The target is protein ZBED8-like from Homalodisca vitripennis.

Target sequence: MDTSFKVAYHIAKCKKPHTIAEELILPAAVDMAKIMIGEDAGKQLLKIPLSNNTISRRIDDISEDINNQLINSLRGKEFGIQLDEATDSHKDANLICYVRYVNENQLIEDLLFCKEIEGCTSGKEVFDIVNNFMAENDINWEDCVGVCTDGGRSMSGHYQGLQSRIREKPQTLFGRTVLYTEKHWQQQSSVQS

Starting binder: MPKFSEEFESERERQEIHLYILAQKINFKNGGKFIDFDIFDKSPDQFPEILSKYSGTLRKLLRPFLLVRHGLIDPRFFSFFFR

Predicted complex (target, then binder):
């Protein structure tokens, strides 16, 4: 394990800024090594690549590995997804996909992806993003047992094309995949409880 | 570069690190200050006020994180798992 990856992991685990590697961790470790061991130990620690840019790249690599681990765990299992669209600034919007599935008798809820989109995204564009993600990662629509969308006005308009495109998949996919809005689900759950 | 993922202690730890990384990236892109995730160790009754400080993508990313930390299951998937 590269030392820079281990340091980056600790920073991310403690949820601290990536800048503390250069500003705090390395100087403190070098001082401790010089005092407790000797000058040569301190010099060896200075060789560790802990610049702000290096740690930022290590954290990105950890994020990619986490995403790959989720995708590998998801493959071959039944899952449900929730799609939300959010607008952050003038023309910046994101499509957020959460996934839910059971792994080793535990319910797993996680972020599957968050991808930039244009503010006027059609149901076709939403479907293309999700479908391309599934294809790129060898995730089968046959394993998708539910799609939940935000019941808000803007989200409802964006997802009409999505419903039609999901129904164009093989009959087995359509027969198992359920499309929900948040409000539809709450009504159904209230009646059943 | 070696993969780091096998050093995670739990599924929850993995999810928290993932959310931390993505939320900070979105927050920085939007010109925001570093998010101190220690604020999410506060009482759940403070979460609506805390979340009100964020909007758009960031709020939607943070909400599921808070649900998971408190062991909550989103009822929208209830029939999916208990057929």
């Amino acid at each position: 394990m590269d030392t820079s990856f281990k340091v980056a992991y600790h920073i991310a685990k403690c949820k601290k800024p990536h800048t503390i590697a250069e500003e705090l961790i390395l100087p403190a470790a070098v001082d401790m090594a010089k005092i407790m061991i000797g000058e040569d130990a301190g010099k060896q620690l200075l060789k560790i690549p802990l610049s702000n840019n290096t740690i930022s790249r290590r954290i990105d690599d950890i994020s990619e590995d986490i995403n790959n681990q989720l995708i590998n765990s998801l493959r071959g299992k039944e899952f449900g997804i929730q799609l939300d669209e959010a607008t952050d600034s003038h023309k910046d919007a994101n499509l957020i996909c959460y996934v839910r599935y059971v792994n080793e008798n535990q319910l797993i809820e996680d972020l599957l992806f968050c991808k930039e989109i244009e503010g006027c995204t059609s149901g076709k564009e939403v479907f293309d993003i999700v479908n391309n993600f599934m294809a790129e990662n060898d995730i089968n629509w046959e394993d998708c047992v539910g799609v939940c969308t935000d019941g808000g006005r803007s989200m409802s308009g964006h997802y009409q094309g999505l419903q039609s495109r999901i129904r164009e998949k093989p009959q087995t996919l359509f027969g198992r995949t359920v499309l929900y809005t948040e409000k539809h689900w709450q009504q159904q759950s209230s009646v059943q409880s | 570069m070696p993969k780091f993922s096998e050093e995670f202690e739990s599924e929850r730890e993995r999810q928290e690190i993932h959310l931390y990384i993505l939320a900070q990236k979105i927050n920085f892109k939007n010109g925001g200050k570093f998010i101190d995730f220690d604020i999410f160790d506060k009482s759940p009754d403070q979460f609506p006020e805390i979340l009100s400080k964020y909007s758009g993508t960031l709020r939607k990313l943070l909400r599921p994180f808070l649900l998971v930390r408190h062991g909550l299951i989103d009822p929208r998937f209830f029939s999916f798992f208990f057929r």

Nothing here is measured: all structures and binding outcomes are computational predictions.

## Mutant 1

For F37->D + T57->H, the predicted verdict is a greatly impaired binder. In the starting design, binder F37 rests against target K15, and binder T57 hydrogen-bonds to target D88 and N94. The mutant cannot be placed reliably, so its contacts offer no explanation. The starting design remains the reference, the best design so far, on which each mutant is built.

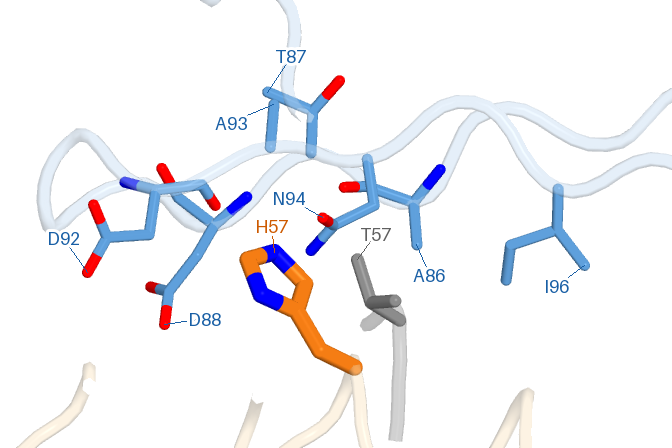
T57->H near target D88 and N94, with the old side chain gray, the new one orange and target residues blue. These views use one predicted model apiece and draw its polar contacts as dashes; the description keeps to bonds found in a majority of the models.

## Mutant 2

I21->M + L61->V + L72->N is predicted to weaken the interaction. Binder M21 adds target A12 and I62 to its neighbors I59 and S63. Binder V61 still meets target L111, while N72 loses a marginal contact with target E109. The wider reach of methionine does not explain the decline, and the mutations are dropped.

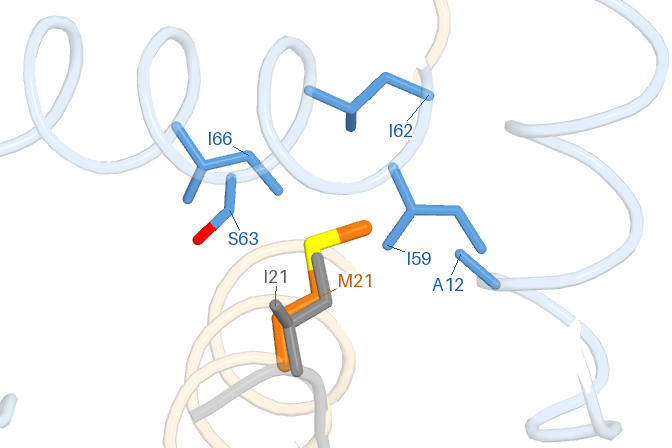
I21->M among target A12, I59, I62 and S63.

## Mutant 3

Carrying F34->V + F78->V, the binder is expected to bind far less well than the reference. Binder F34 covers target K16 and P17, whereas the smaller valine reaches only P17. Binder position 78 has no stable contact either way. Lost packing may contribute, but neither mutation is tested alone. The reference stands.

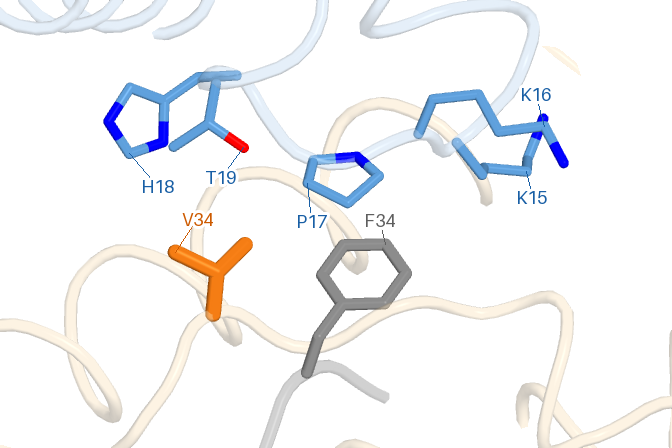
F34->V beside target K16 and P17.

## Mutant 4

The E7->Y + H18->Y mutant is predicted to bind better. Binder Y7 trades a salt bridge to target K6 for packing against K6 and Y9, plus a backbone hydrogen bond to Y9. Binder Y18 keeps target I66 and extends to S63 and L111. The larger rings plausibly bury more surface, and both enter the reference.

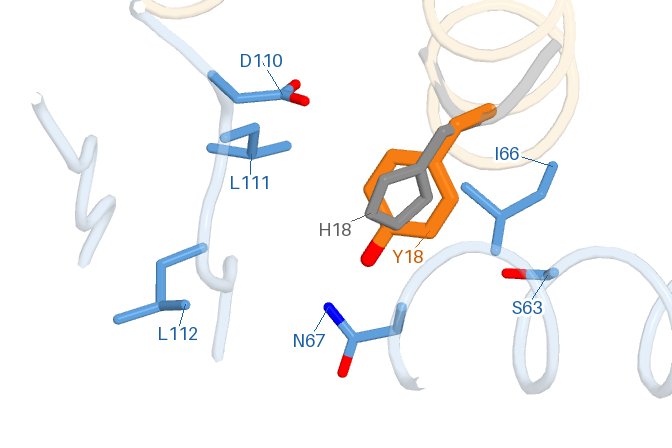
H18->Y among target S63, I66 and L111.

## Mutant 5

For F34->D + I35->L, the computed verdict is a much poorer binder. Binder D34 keeps target P17 and hydrogen-bonds to T19, but lets go of K16. Binder L35 only grazes target K15 and P17. In this setting the polar contact apparently fails to offset the losses, and neither mutation is kept.

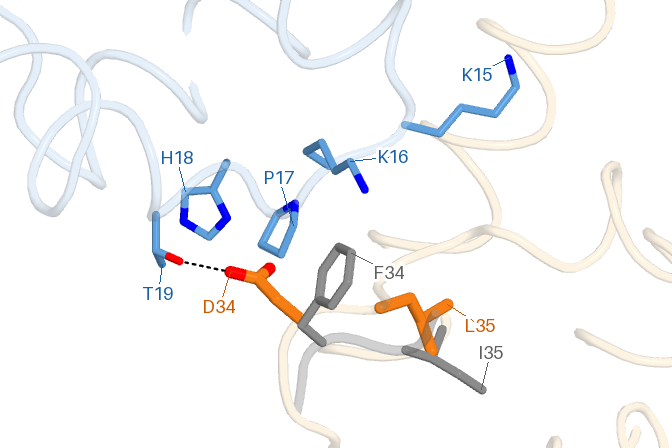
F34->D + I35->L near target K15, K16, P17 and T19.

## Mutant 6

D74->Y + P75->L + R76->V weakens the modelled interaction. Binder Y74 gains target L107, and binder L75 lies against target E109 and W185 while its backbone bonds to R100. Binder position 76 exchanges target Q82 and E182 for Q188. The added contacts do not account for the result, though removing proline might loosen the loop. The reference is unchanged.

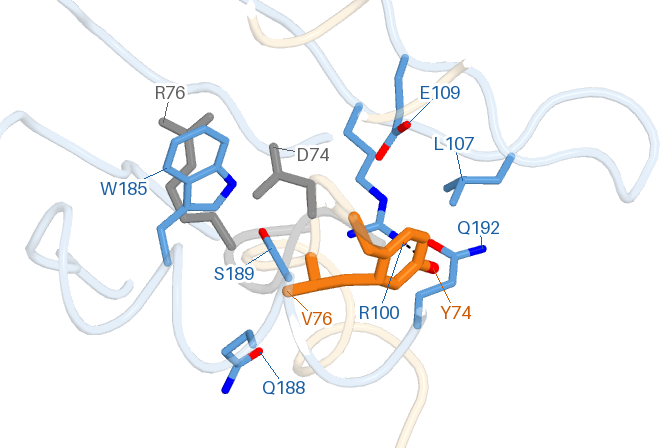
D74->Y + R76->V near target R100, L107 and Q188.

## Mutant 7

With I17->T + F34->D, predicted binding falls far below the reference. In the first binder helix, I17 touches target Y9, A12, K13 and I66, but the smaller, more polar threonine retains only A12 and I66. Binder D34 again loses target K16. Thinner packing at both sites may be costly in this background, and the pair is set aside.

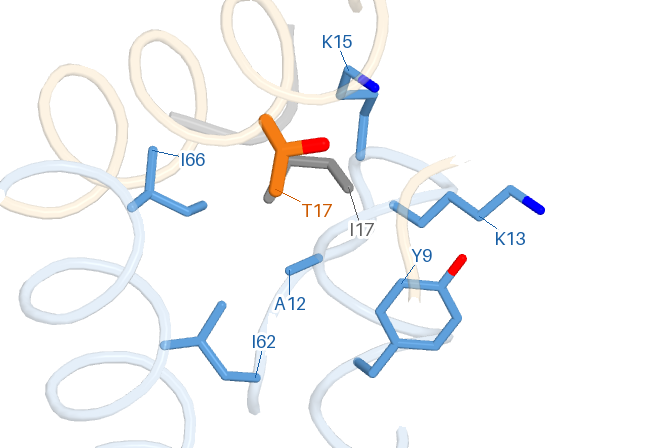
I17->T among target Y9, A12, K13 and I66.

## Mutant 8

The F28->R + F34->D mutant is expected to bind much worse. Binder F28 has no lasting target contact, and arginine merely brushes target H18, S56 and D60. Binder D34 hydrogen-bonds to target H18 but leaves K16. Farther away, the salt bridge from binder K60 to target D150 disappears, so the cause need not be local. The reference stays.

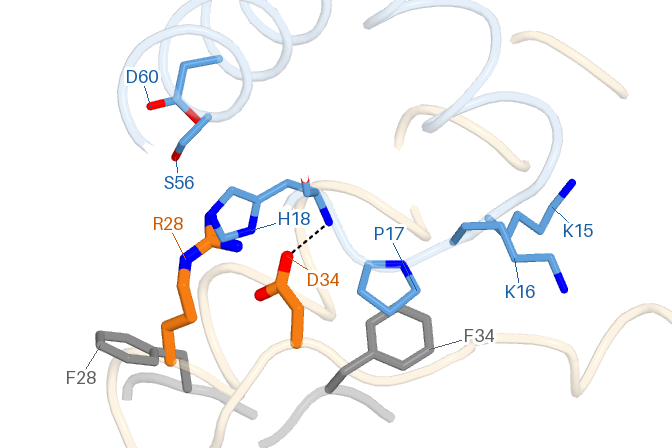
F28->R + F34->D near target K16, P17, H18 and D60.

## Mutant 9

For P64->R + F65->Y, the predicted verdict is an improved binder. Binder R64 keeps target Y98 and engages E109 through packing, a salt bridge and a hydrogen bond to its backbone. Binder position 65 moves from target Y98, D110 and L111 to K15. Arginine complements glutamate and usually suits a helix better than proline, though either mutation could be responsible. This becomes the reference.

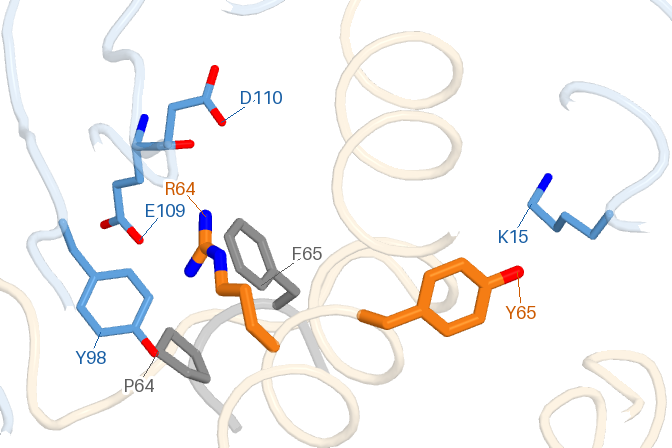
P64->R + F65->Y near target K15, Y98 and E109, with the old binder overlaid on the new pose.

## Mutant 10

I17->T + F34->D + F77->L strengthens the computed interaction. Binder T17 gives up target K13, and binder D34 gives up target K16. Binder L77 keeps target Q82 and Y98 but releases R100, while neighboring binder F78 gains packing on target Y98 and a backbone hydrogen bond to Q82.

The smaller leucine may let this loop settle against the target's strands. However, this mutant differs from mutant 7 at binder positions 64 and 65 as well as 77, so leucine cannot take sole credit. All three mutations join the reference.

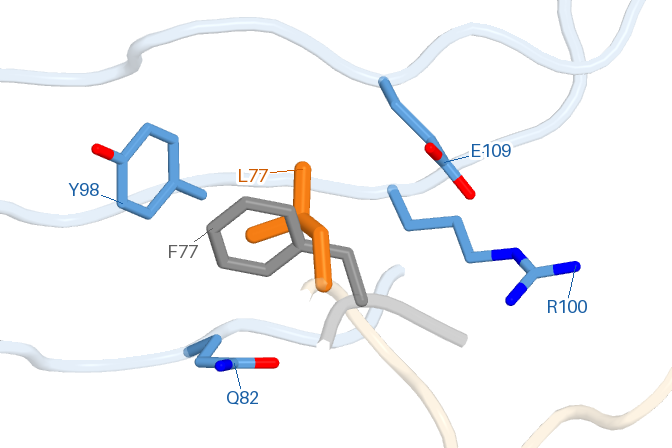
F77->L beside target Q82, Y98 and R100.

## Mutant 11

Carrying F78->M + S79->A + F80->W, the binder has poorer predicted binding than the reference. Binder F78 spans target G80 to Q82, Y98 to R100, and E109, whereas methionine offers just a backbone hydrogen bond to R100. Binder A79 remains peripheral, and W80 spreads from target W185 onto G80, I81, G146 and Y180. That gain probably cannot replace a flat ring lying across the strands. The mutations are discarded.

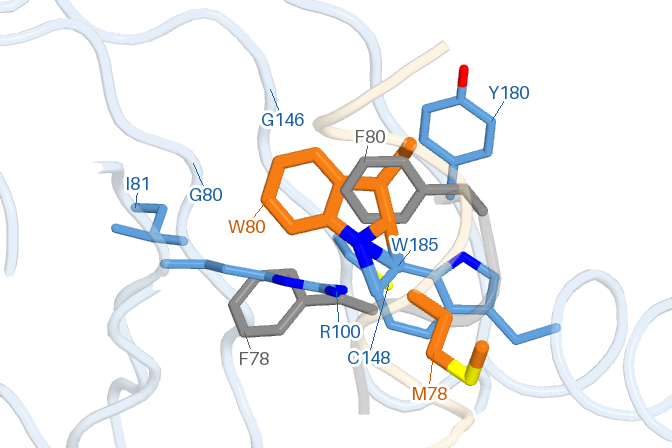
F78->M + F80->W near target G80, I81, R100 and W185.

## Mutant 12

The Y7->V + F81->V mutant is predicted to bind about as well as the reference. Binder V7 loses target M1 and Y9, and binder V81 only skims target R100, where phenylalanine had packed. Those aromatic contacts seem dispensable in this background. With no clear gain, the reference is retained.

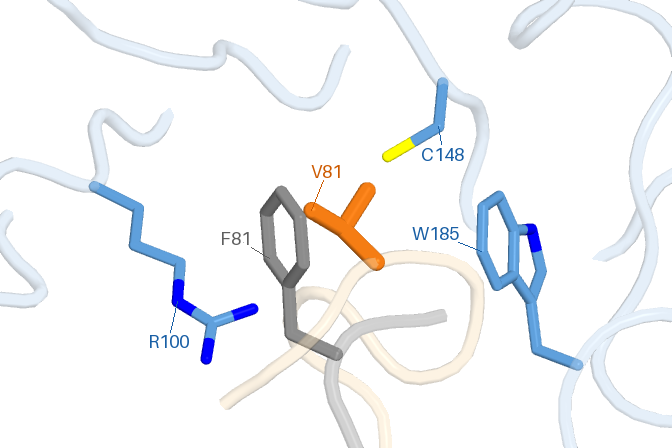
F81->V near target R100, C148 and W185, with the old binder overlaid on the new pose.

## Mutant 13

For Y20->K + L77->Y, the modelled verdict is a severely impaired binder. Binder Y20 normally lies against target A12 and K15 and hydrogen-bonds to the K16 backbone, while binder L77 meets target Q82 and Y98. No dependable complex emerges for the mutant, so repulsion between lysines or crowding by tyrosine is only conjecture. Neither mutation is carried forward.

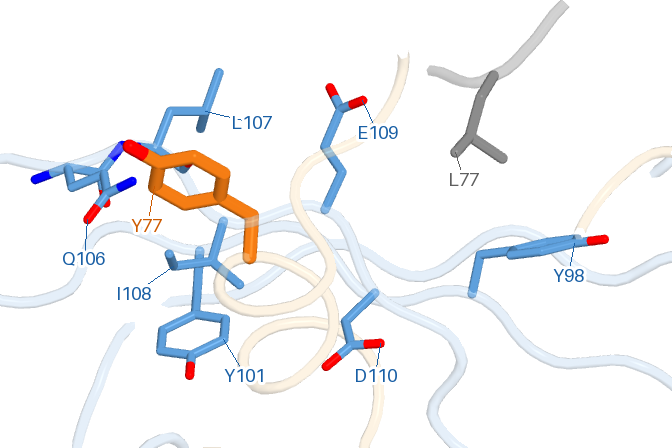
L77->Y near target Y98, L107 and E109, with the mutant overlaid on the earlier design's pose.

## Mutant 14

F4->R + E16->Y + K29->A is predicted to weaken the interaction sharply. It removes the binder ring that sits against target F5, I62 and D65, along with salt bridges from binder E16 to target K15 and binder K29 to target E116. The mutant's placement is too uncertain to show new contacts or assign blame. The reference holds.

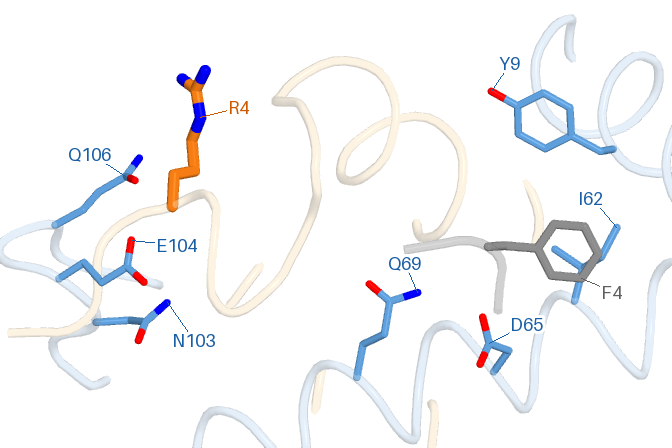
F4->R near target Y9, I62 and D65, with the mutant overlaid on the earlier design's pose.

## Mutant 15

With L19->V + K60->L + R76->K, expected binding is weaker than the reference. Binder V19 nearly loses target L111. Binder L60 keeps target I96 but loses A86 and the salt bridge to D84, and binder K76 lacks the backbone hydrogen bond to target Q82. Any of these losses could matter, and no mutation is kept.

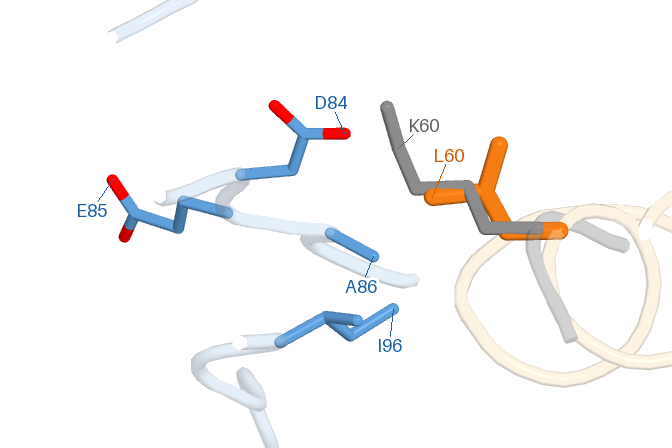
K60->L beside target D84, A86 and I96.

## Mutant 16

The Y20->M + F81->Y mutant is computed to bind worse. Binder M20 retains target K15 but loses A12 and, lacking a hydroxyl, the hydrogen bond to the K16 backbone. Binder Y81 leaves target R100. The binder also shifts on the target, which makes a local explanation uncertain. The reference is unchanged.

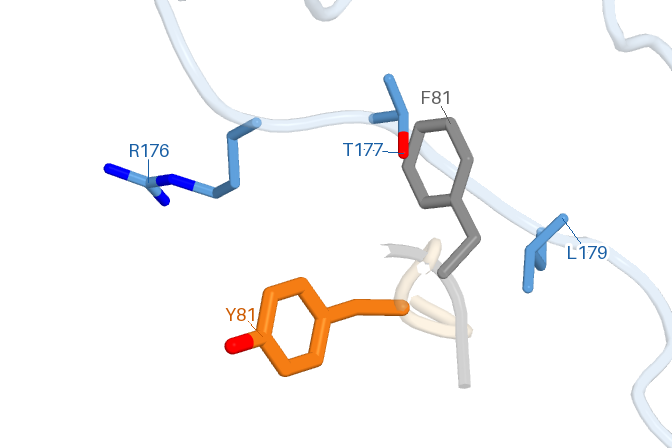
F81->Y with target R176, T177 and L179, the old binder overlaid on the new pose.

## The final design

Mutant 10 is the best overall, with a confidently modelled interface and far better predicted binding than the start. It carries E7->Y + I17->T + H18->Y + F34->D + P64->R + F65->Y + F77->L.

Final binder: MPKFSEYFESERERQETYLYILAQKINFKNGGKDIDFDIFDKSPDQFPEILSKYSGTLRKLLRRYLLVRHGLIDPRLFSFFFR

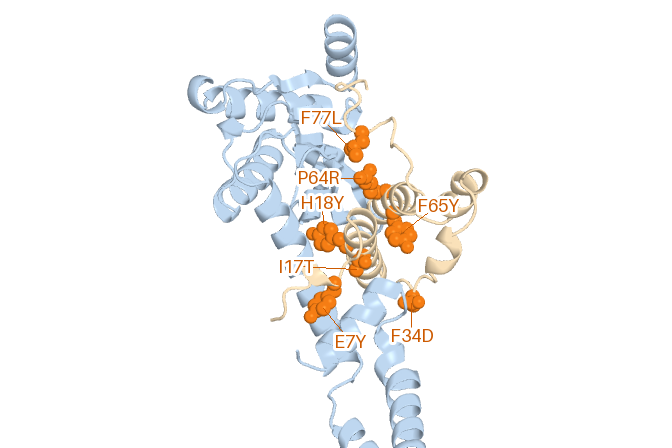
The whole final complex, with the target pale blue, the binder pale orange and side chains that differ from the start as orange spheres.

## What this target wants

Every mutant combines mutations, so preferences at single positions are inferences. Against the target's helices, the predictions favor aromatic or hydrophobic binder residues: F4 near target F5 and I62, Y18 across S63 and I66, and I21 beside A12 and I59. Binder position 20 appears to want a ring that can also hydrogen-bond. Against the strands around target Q82 and Y98, the favored binder combination is leucine at 77, phenylalanine at 78 and arginine at 64, the last introduced together with Y65.

The favored designs also preserve polar partners, pairing binder E16 with target K15, K29 with E116, K60 with D84, and T57 with D88 and N94. Binder positions 7 and 81 appear tolerant of valine.

The predictions disfavor combinations that remove those polar partners, replace binder Y20 or F78, or shorten L19. Smaller residues at binder positions 17 and 34 call for caution, since they fare well only alongside R64, Y65 and L77. Added bulk is likewise disfavored when its new contacts come at the expense of established ones.